The starting design was an antibody Fv with no reliably predicted way of sitting on its target, a Streptomyces protein annotated as peroxisomal trans-2-enoyl-CoA reductase. All structures and effects on binding described here were computed, and none was measured in a laboratory.

The target, possibly a single domain of the enzyme: MARFARREAVRLGPVGARVCSLAPGIIDTPQGRQEAAEPTSMQRLIDVTPLGRTGRSEEVAAVVAFMLSDEASFLNGIDILVDGGVLAAVRDR

The starting design: VH: QVQLVQSGAEVKKPGASVKVSCKGSGYTFKYHYMHWVRQAPGQRLEWIGEIFPYDGETKYNQKFKGRVTLTVDISASTAYMELSSLRSEDTAVYYCAREWVYLDGKIEYIWGQGTLVTVSS VL: DVVMTQSPLSLPVTPGEPASISCRSSQSLLDSNYGNALNWYLQKPGQSPQLLIYGVSNRASGVPDRFSGSGSGTDFTLKISRVEAEDVGVYYCMQGSGDPYTFGQGTKVEIK

A model of the two together, with the target as the first chain:
């Protein structure tokens, strides 16, 4: 996703289009709860999430709304990570 | 539950390449570092390198740089190690090992069963 | 590369007695890898390695209290307070402070 956003932002920038992507972490949804068929694996990820919880769908939606708004008019070619810090924690192990 | 299953034994001639696979199950593949380690018959363990599946970033033991490539297929939950320009001293059991580090610093490892690669003329 | 030297290389033991394995590094080890600085592994006959001790002195999950690690700088020790038959195999120390990670020669522990 990040590479796609970078490539398309470069290609489409001259015609006035912006391209960004969003990478959600563990989000508490009915489908997410159903897909947690292995509860210990999901809990393991929550246990290393610095914010200590799953995200809410409205938290992700708020970021998407900002990304699509005119207030984000100079935001382009980037993948926005919304994961409560889990990736930072596991990478900097 | 958490399991790493490696591809089967291989017999190769000097100068060939080998690609060993390591399929993970029972966990979220992209968030866990994967290491590769080998052990020649009767010898000590030797670290080959690591890959972080989320973004494919790698770190290699310089002894193998230029001959080894670590890759992943996230959708298949599979890691790969390819070793080229094989020599007889590359005969070894090759292991994948998944590392997990908790916020308090506790470390867990899960190892694959090993893949014997034999290089003979 | 950081050279890891184990002693002894062979350690016949009587069940119920203590055992001690030494590991020395060619350079001082600093914890730059969040607890992988100095680890101990056991490879039982016919099996993959398993982590016993991480970060010099911390037991991995499921590892009995009879295993303990200690040391600092260049000198490290694994102790087994009372050896059991299931403890046979080859013990390796590993340093993860330097690049690349390197292992000791191994210490073969067997029942005499």
């Amino acid at each position: 996703m990040a590479r796609f956003a970078r490539r398309e932002a470069v290609r489409l920038g001259p015609v006035g289009a912006r391209v960004c992507s969003l990478a959600p972490g563990i989000i508490d949804t009915p489908q997410g709860r159903q897909e947690a068929a292995e509860p210990t694996s999901m809990q393991r990820l929550i246990d290393v999430t610095p914010l200590g919880r799953t995200g809410r769908s409205e938290e992700v939606a708020a970021v998407v709304a900002f990304m699509l708004s005119d207030e984000a008019s100079f935001l382009n070619g980037i993948d926005i990570l919304v994961d409560g810090g889990v990736l930072a924690a596991v990478r900097d192990r | 539950q958490v399991q790493l299953v490696q591809s089967g034994a291989e017999v190769k001639k000097p100068g060939a390449s080998v690609k060993v696979s390591c399929k993970g199950s029972g966990y979220t593949f992209k968030y866990h570092y994967m290491h590769w380690v080998r052990q020649a018959p009767g010898q000590r363990l030797e670290w080959i390198g690591e890959i972080f599946p989320y973004d494919g970033e790698t770190k290699y033991n310089q002894k193998f740089k230029g001959r080894v490539t670590l890759t992943v297929d996230i959708s298949a939950s599979t890691a790969y190690m390819e070793l080229s320009s094989l020599r007889s001293e590359d005969t070894a059991v090759y292991y994948c090992a998944r590392e997990w580090v908790y916020l308090d610093g506790k470390i867990e490892y899960i190892w694959g069963q090993g893949t014997l690669v034999t290089v003979s003329s | 590369d950081v050279v890891m030297t184990q002693s002894p290389l062979s350690l016949p033991v009587t069940p119920g007695e203590p055992a001690s394995i030494s590991c020395r590094s060619s350079q001082s080890l600093l914890d730059s890898n969040y607890g992988n600085a100095l680890n101990w592994y056991l490879q039982k006959p016919g099996q993959s390695p398993q982590l016993l001790i991480y970060g010099v002195s911390n037991r991995a999950s499921g590892v009995p209290d009879r295993f303990s690690g200690s040391g600092s700088g260049t000198d490290f020790t694994l102790k087994i307070s009372r050896v059991e038959a299931e403890d046979v195999g080859v013990y390796y120390c590993m340093q993860g402070s330097g690049d690349p990670y390197t292992f000791g020669q191994g210490t073969k522990v067997e029942i005499k």

Numbering runs sequentially along each chain. Binder residues are marked VH or VL, and unmarked residues belong to the target. Each trial was compared with the working design, the best one up to that point.

In trial 1, VH Tyr31Phe + VH Leu103Arg lowered predicted binding. Neither version could be placed confidently on the target, so contacts could not explain the loss. The starting design was retained.

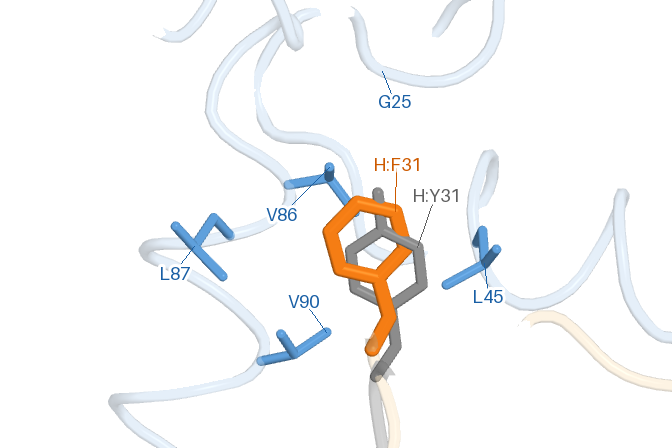
VH Tyr31Phe near target Leu45, Val86 and Leu87, with the old side chain gray, the new one orange and target residues blue. Dashes in these pictures mark polar contacts in a single prediction; a bond that most other predictions lack is treated as absent in the text.

With VH Thr28Ile + VL Ala37Pro in place in trial 2, the binder was predicted to outperform the working design. A defined pose emerged, with VH Ile28 in CDR-H1 resting against Met42 and Leu45, while VL Pro37 made no lasting contact. Isoleucine plausibly suited these nonpolar helix residues better than threonine, although the proline may also have helped. Both mutations were kept.

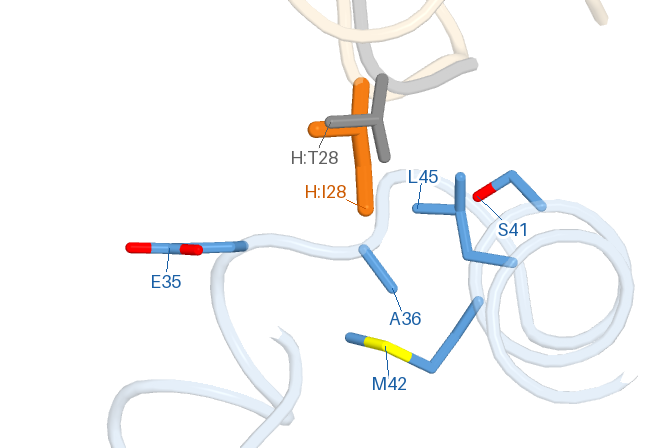
VH Thr28Ile beside target Met42 and Leu45.

The bottom line on trial 3, VH His35Tyr + VH Glu57Ile, was poorer predicted binding. VH Tyr35 turned a glancing contact with Arg93 into a hydrogen bond, and VH Leu103 gained packing on Val48. In CDR-H2, however, the salt bridge from VH Glu57 to Arg91 disappeared, which probably outweighed those gains.

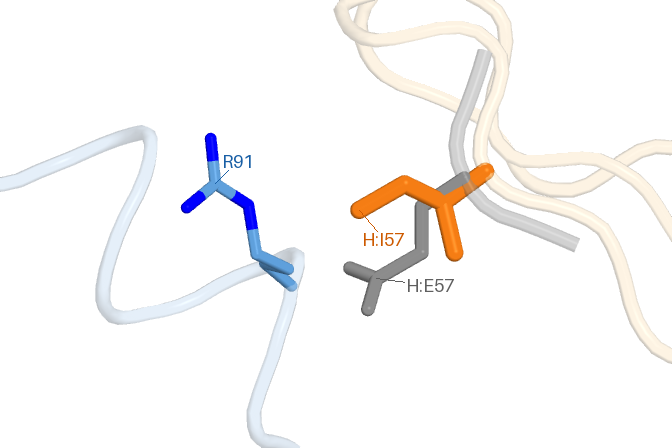
VH Glu57Ile beside target Arg91.

In trial 4, the binder with VH Tyr33Phe + VL Gly98Arg was expected to bind about as avidly as the working design. VH Phe33 still lay against Arg91 and Arg93 but lacked the hydroxyl that had bonded to the Arg91 backbone. VL position 98 had no stable contact either way. The hydrogen bond therefore looked dispensable, though the pair was not adopted.

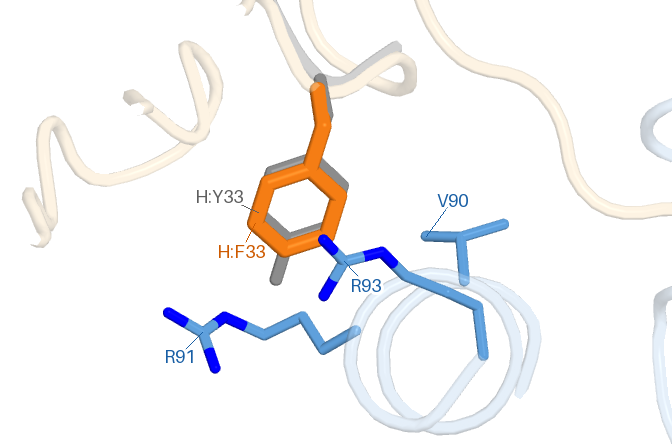
VH Tyr33Phe with target Val90, Arg91 and Arg93.

With VH Trp100Tyr + VH Tyr102Asp in trial 5, the modelled binder held the target about as firmly. In CDR-H3, VH Trp100 had covered Arg44, Leu45, Val48 and Val90; tyrosine kept Arg44 and Val48 and hydrogen-bonded to the Arg44 backbone. VH Asp102 gave up packing on Arg44 and only grazed Asp47 and Val48, while VH Leu103 gained contact with Val48 and Pro50. Gains and losses apparently cancelled, and the working design stood.

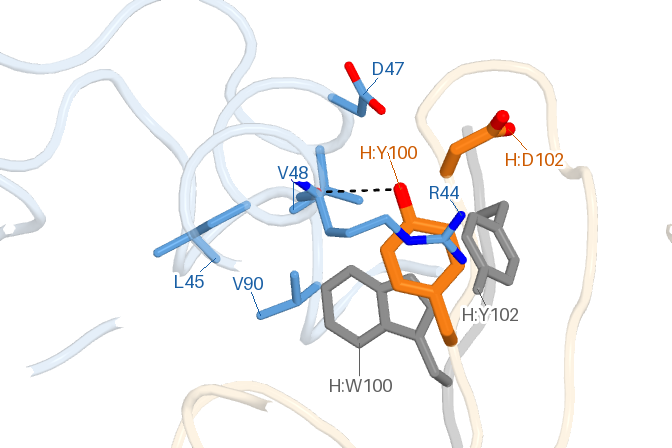
VH Trp100Tyr + VH Tyr102Asp near target Arg44, Asp47 and Val48.

Predicted binding after trial 6, VH Tyr27Lys + VH Phe52Leu + VH Tyr102Phe, was far weaker. Previously VH Tyr27 had brushed Ser41, VH Phe52 had nestled against Leu87, Val90 and Arg91, and VH Tyr102 had leaned on Arg44. The variant had no dependable pose. Removing the VH Phe52 ring from a largely nonpolar patch was a plausible cause, but it was not tested alone.

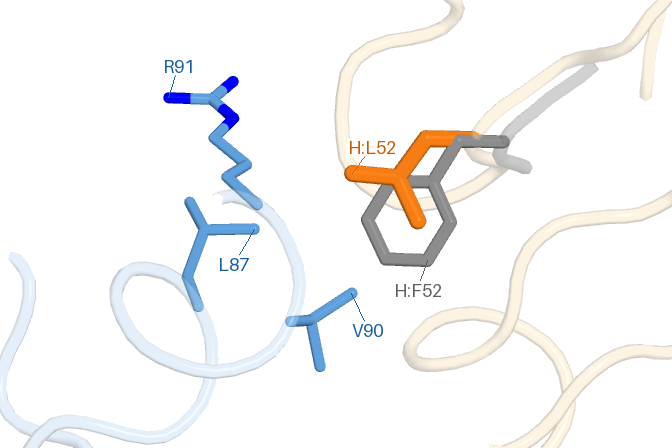
VH Phe52Leu with target Leu87, Val90 and Arg91.

In trial 7, VH Tyr33Gln + VH Trp100Lys sharply lowered predicted binding. The rings that had covered Arg91, Arg93 and the patch around Leu45 were gone, and the pose became uncertain. Flexible polar side chains probably replaced that packing poorly, and lysine may have been repelled by Arg44.

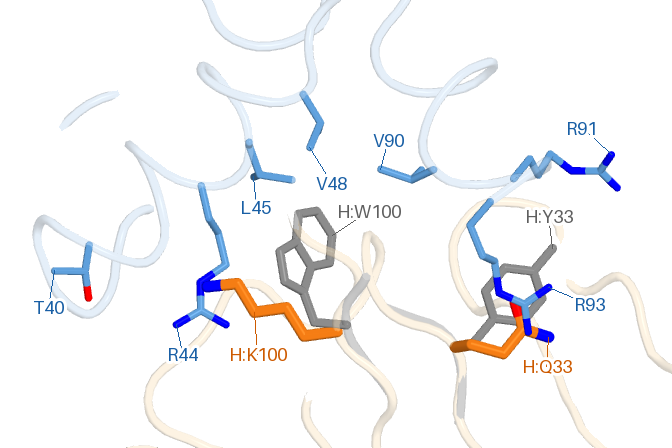
VH Tyr33Gln + VH Trp100Lys, laid onto the earlier design's pose, near target Arg44, Leu45, Arg91 and Arg93.

With VH Tyr54Ile + VH Glu99Trp in place in trial 8, the binder was predicted to fall far short of the working design. VH Tyr54 had packed against Leu87, and VH Glu99 had formed a salt bridge with Arg93. No trustworthy pose remained. Exchanging an acid for a bulky neutral ring removed a charge pair, likely part of the cost.

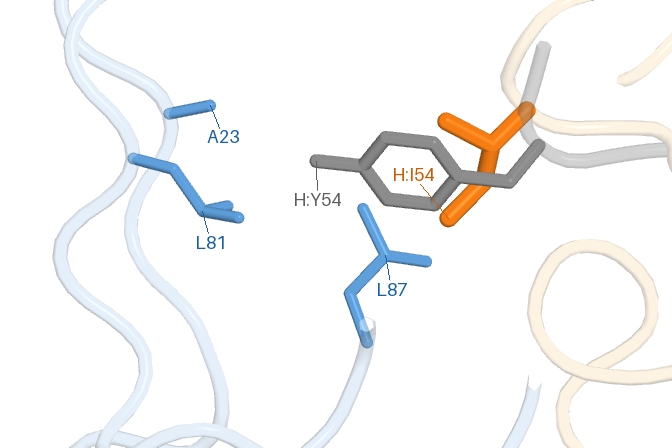
VH Tyr54Ile, overlaid on the earlier design's pose, with target Ala23, Leu81 and Leu87.

Trial 9, VH His35Asp + VH Asp55Glu, came down to poorer predicted binding. VH His35 had only skimmed Arg93, whereas VH Asp55 had paired with Arg91. The variant could not be placed reliably, leaving the cause open, but extra negative charge near these arginines evidently guaranteed nothing.

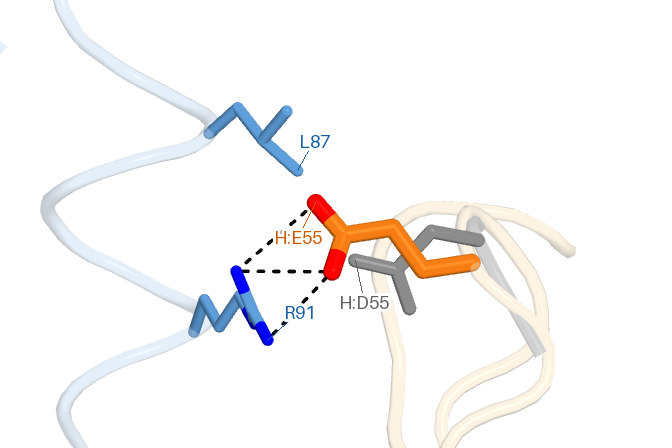
VH Asp55Glu near target Leu87 and Arg91.

In trial 10, the binder with VH Tyr33Asn + VH Arg98Lys was expected to bind less avidly than the working design. Its pose was unresolved. Lysine preserved the positive charge that VH Arg98 had held close to Arg44, so it probably offered little relief, while asparagine removed the ring lying against Arg91 and Arg93.

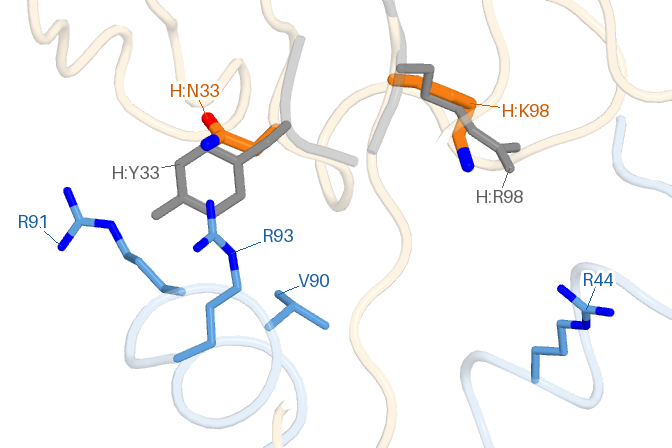
VH Tyr33Asn + VH Arg98Lys with target Arg44, Arg91 and Arg93.

With VH Tyr27His + VH Glu99Pro in trial 11, the modelled binder held the target far less firmly. It no longer had a clear pose. VH Tyr27 had made only a faint contact with Ser41, so suspicion fell mainly on the proline, which could not replace the salt bridge to Arg93 and might have distorted CDR-H3.

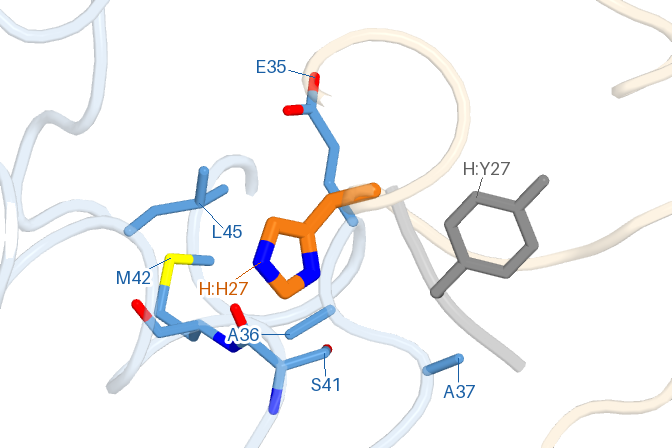
VH Tyr27His, laid onto the earlier design's pose, near target Ser41 and Met42.

Computed binding after trial 12, VH Tyr31Asp + VH Tyr33Trp, was much weaker. VH Tyr31 had rested on Leu45 and Val86, an unpromising setting for a charge, and tryptophan may have been too large for the site beside Arg91 and Arg93. Without a reliable new pose, both explanations remained tentative.

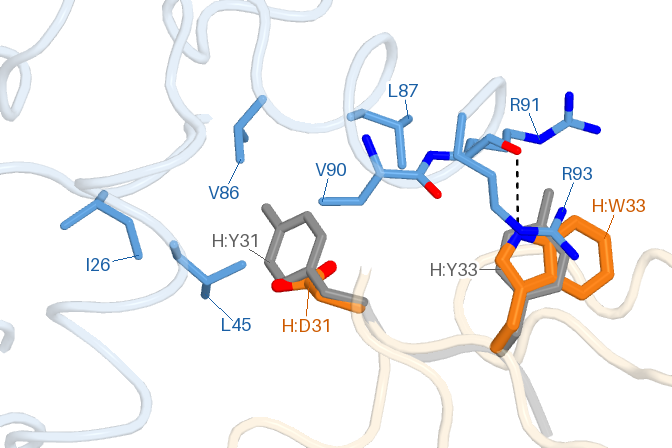
VH Tyr31Asp + VH Tyr33Trp with target Leu45, Val86, Arg91 and Arg93.

In trial 13, VH Tyr33Phe + VL Pro100Thr raised predicted binding. VH Phe33 stayed against Arg93 but lost the hydrogen bond and, in this model, the packing with Arg91. VL position 100 in CDR-L3 made no persistent contact before or after, so the contacts did not explain the gain. Since the same phenylalanine had featured in the tie of trial 4, an indirect effect of VL Thr100 was possible. Both mutations were carried forward.

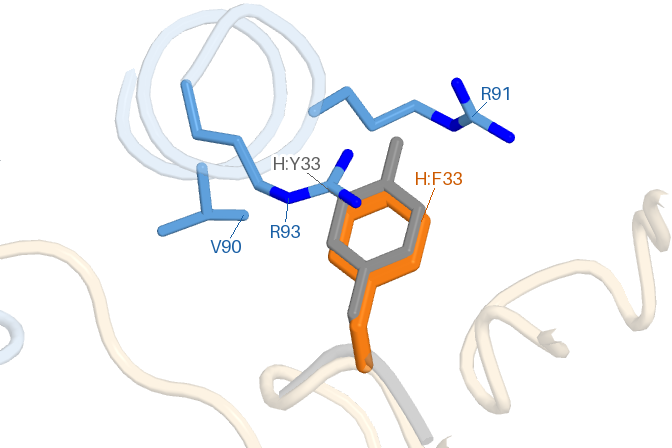
VH Tyr33Phe beside target Val90, Arg91 and Arg93.

With VH Trp100Phe + VL Ala60Ser + VL Gly98Arg in place in trial 14, the binder was predicted to outperform the working design. The smaller ring kept Arg44 and Val48 and let go of Leu45 and Val90, and neither VL position engaged the target steadily. The full breadth of tryptophan thus seemed unnecessary, as in trial 5, though the source of the gain was unclear. All three were kept.

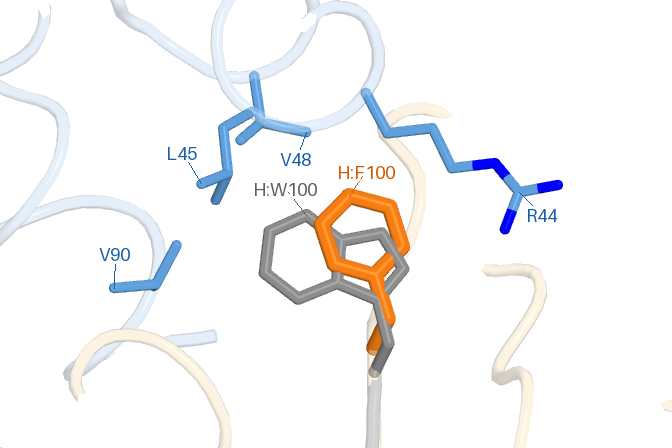
VH Trp100Phe with target Arg44, Leu45, Val48 and Val90.

The bottom line on trial 15, VH Tyr54Trp + VH Glu99Pro + VH Leu103Val, was far poorer predicted binding. VH Trp54 added Ala23 and Leu81 to the existing Leu87 contact, and VH Val103 still met Val48. Arg93, however, lost its salt bridges to VH Glu99 and VH Glu50 and its packing with VH Phe33. Added nonpolar contact apparently could not pay for dismantling this site.

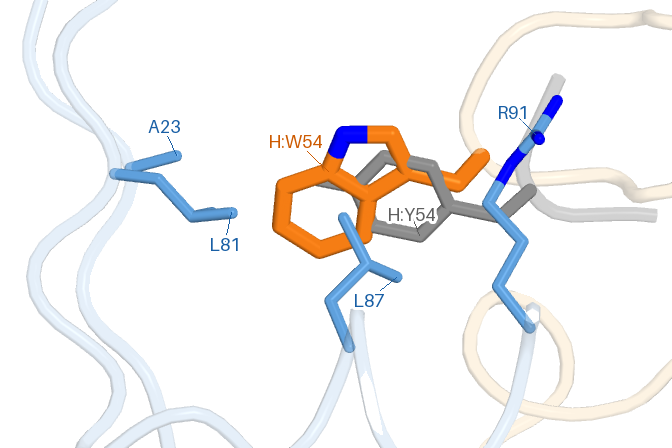
VH Tyr54Trp near target Ala23, Leu81 and Leu87.

In trial 16, the binder with VH His35Ser + VH Glu99Trp was expected to bind far less avidly than the working design. Serine lost the light touch on Arg93, and tryptophan replaced the salt bridge to it with packing. VH Phe33 lost contact with Arg91, while VH His32 and VH Phe100 gained packing on Leu45. This suggested that covering Arg93 was no substitute for balancing its charge.

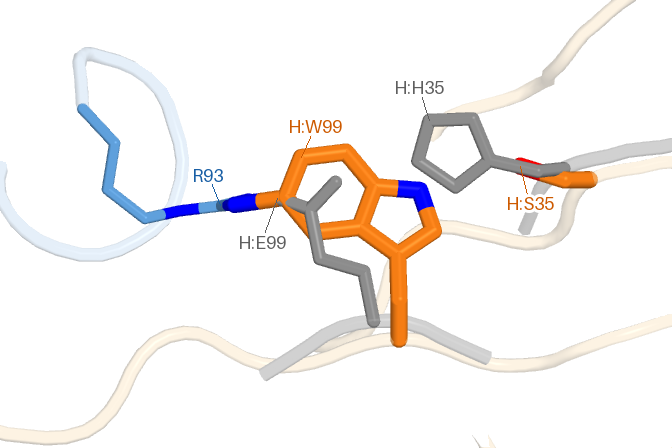
VH His35Ser + VH Glu99Trp beside target Arg93.

With VH His32Asp + VH Phe100Gln in trial 17, the modelled binder held the target less firmly. VH Asp32 traded a marginal Leu45 contact for a salt bridge to Arg44, which also gained a hydrogen bond from the VH Val101 backbone but lost one from VH Tyr102. VH Gln100 reached Arg44 but no longer Val48. The new polar contacts probably did not make up for the missing ring.

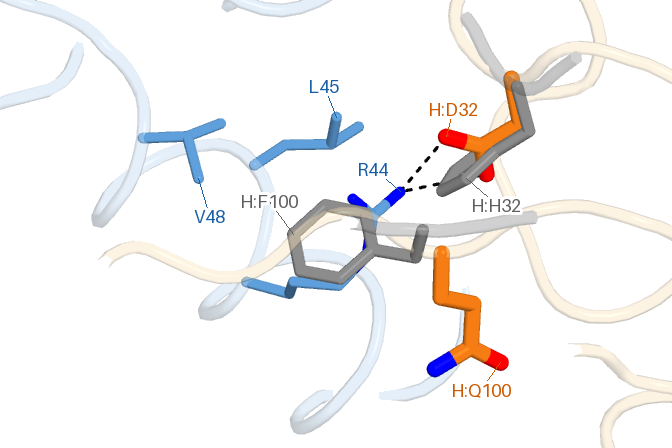
VH His32Asp + VH Phe100Gln with target Arg44, Leu45 and Val48.

Predicted binding after trial 18, VH Leu103Pro + VH Ile107Pro, was stronger. VH Pro103 sat on Val48 as leucine had, and VH position 107 still made no stable contact. The contacts offered no explanation, although prolines restrict the backbone and may have steadied CDR-H3. Both were adopted.

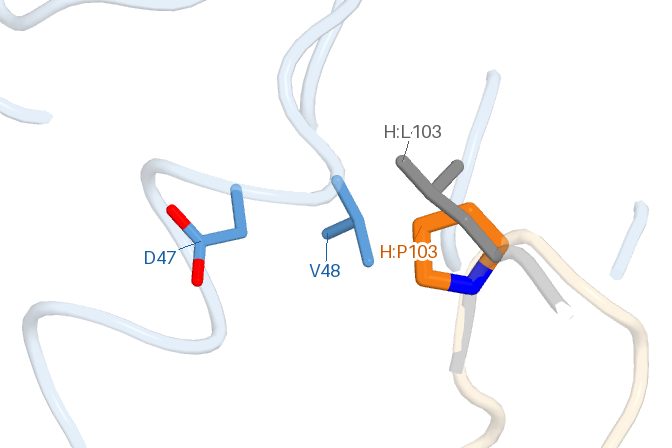
VH Leu103Pro near target Asp47 and Val48.

This was the best design overall, carrying VH Thr28Ile + VH Tyr33Phe + VH Trp100Phe + VH Leu103Pro + VH Ile107Pro + VL Ala37Pro + VL Ala60Ser + VL Gly98Arg + VL Pro100Thr. It was predicted to bind far better than the start, with moderate confidence in its interface.

The final design: VH: QVQLVQSGAEVKKPGASVKVSCKGSGYIFKYHFMHWVRQAPGQRLEWIGEIFPYDGETKYNQKFKGRVTLTVDISASTAYMELSSLRSEDTAVYYCAREFVYPDGKPEYIWGQGTLVTVSS VL: DVVMTQSPLSLPVTPGEPASISCRSSQSLLDSNYGNPLNWYLQKPGQSPQLLIYGVSNRSSGVPDRFSGSGSGTDFTLKISRVEAEDVGVYYCMQGSRDTYTFGQGTKVEIK

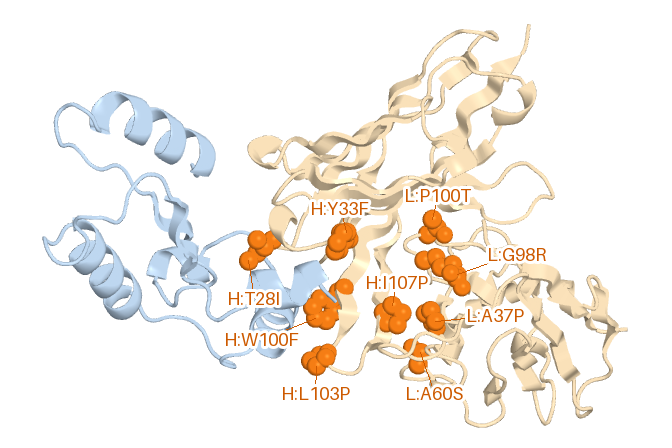
The whole final complex, with the target pale blue, the binder pale orange and side chains that differ from the start as orange spheres.

The predictions favored a VH-dominated interface that met the target's arginines with acids: VH Glu50 and VH Glu99 at Arg93, VH Asp55 and VH Glu57 at Arg91, and VH Glu108 at Arg44. VL Tyr101 and VH Tyr102 added hydrogen bonds to Arg93 and Arg44, respectively. They also favored nonpolar packing on the helices, with VH Ile28 on Met42 and Leu45, aromatic rings at VH 31, 52 and 54 around Leu87, and VH Pro103 on Val48. Phenylalanine sufficed at VH 33 and 100.

Because mutations always came in groups, the cautions are inferences. The clearest was to keep VH Glu99, since every trial that replaced it fared far worse. The predictions also discouraged flexible polar side chains at VH 33 or 100, tryptophan at VH 33, and giving up a salt bridge in exchange for more packing.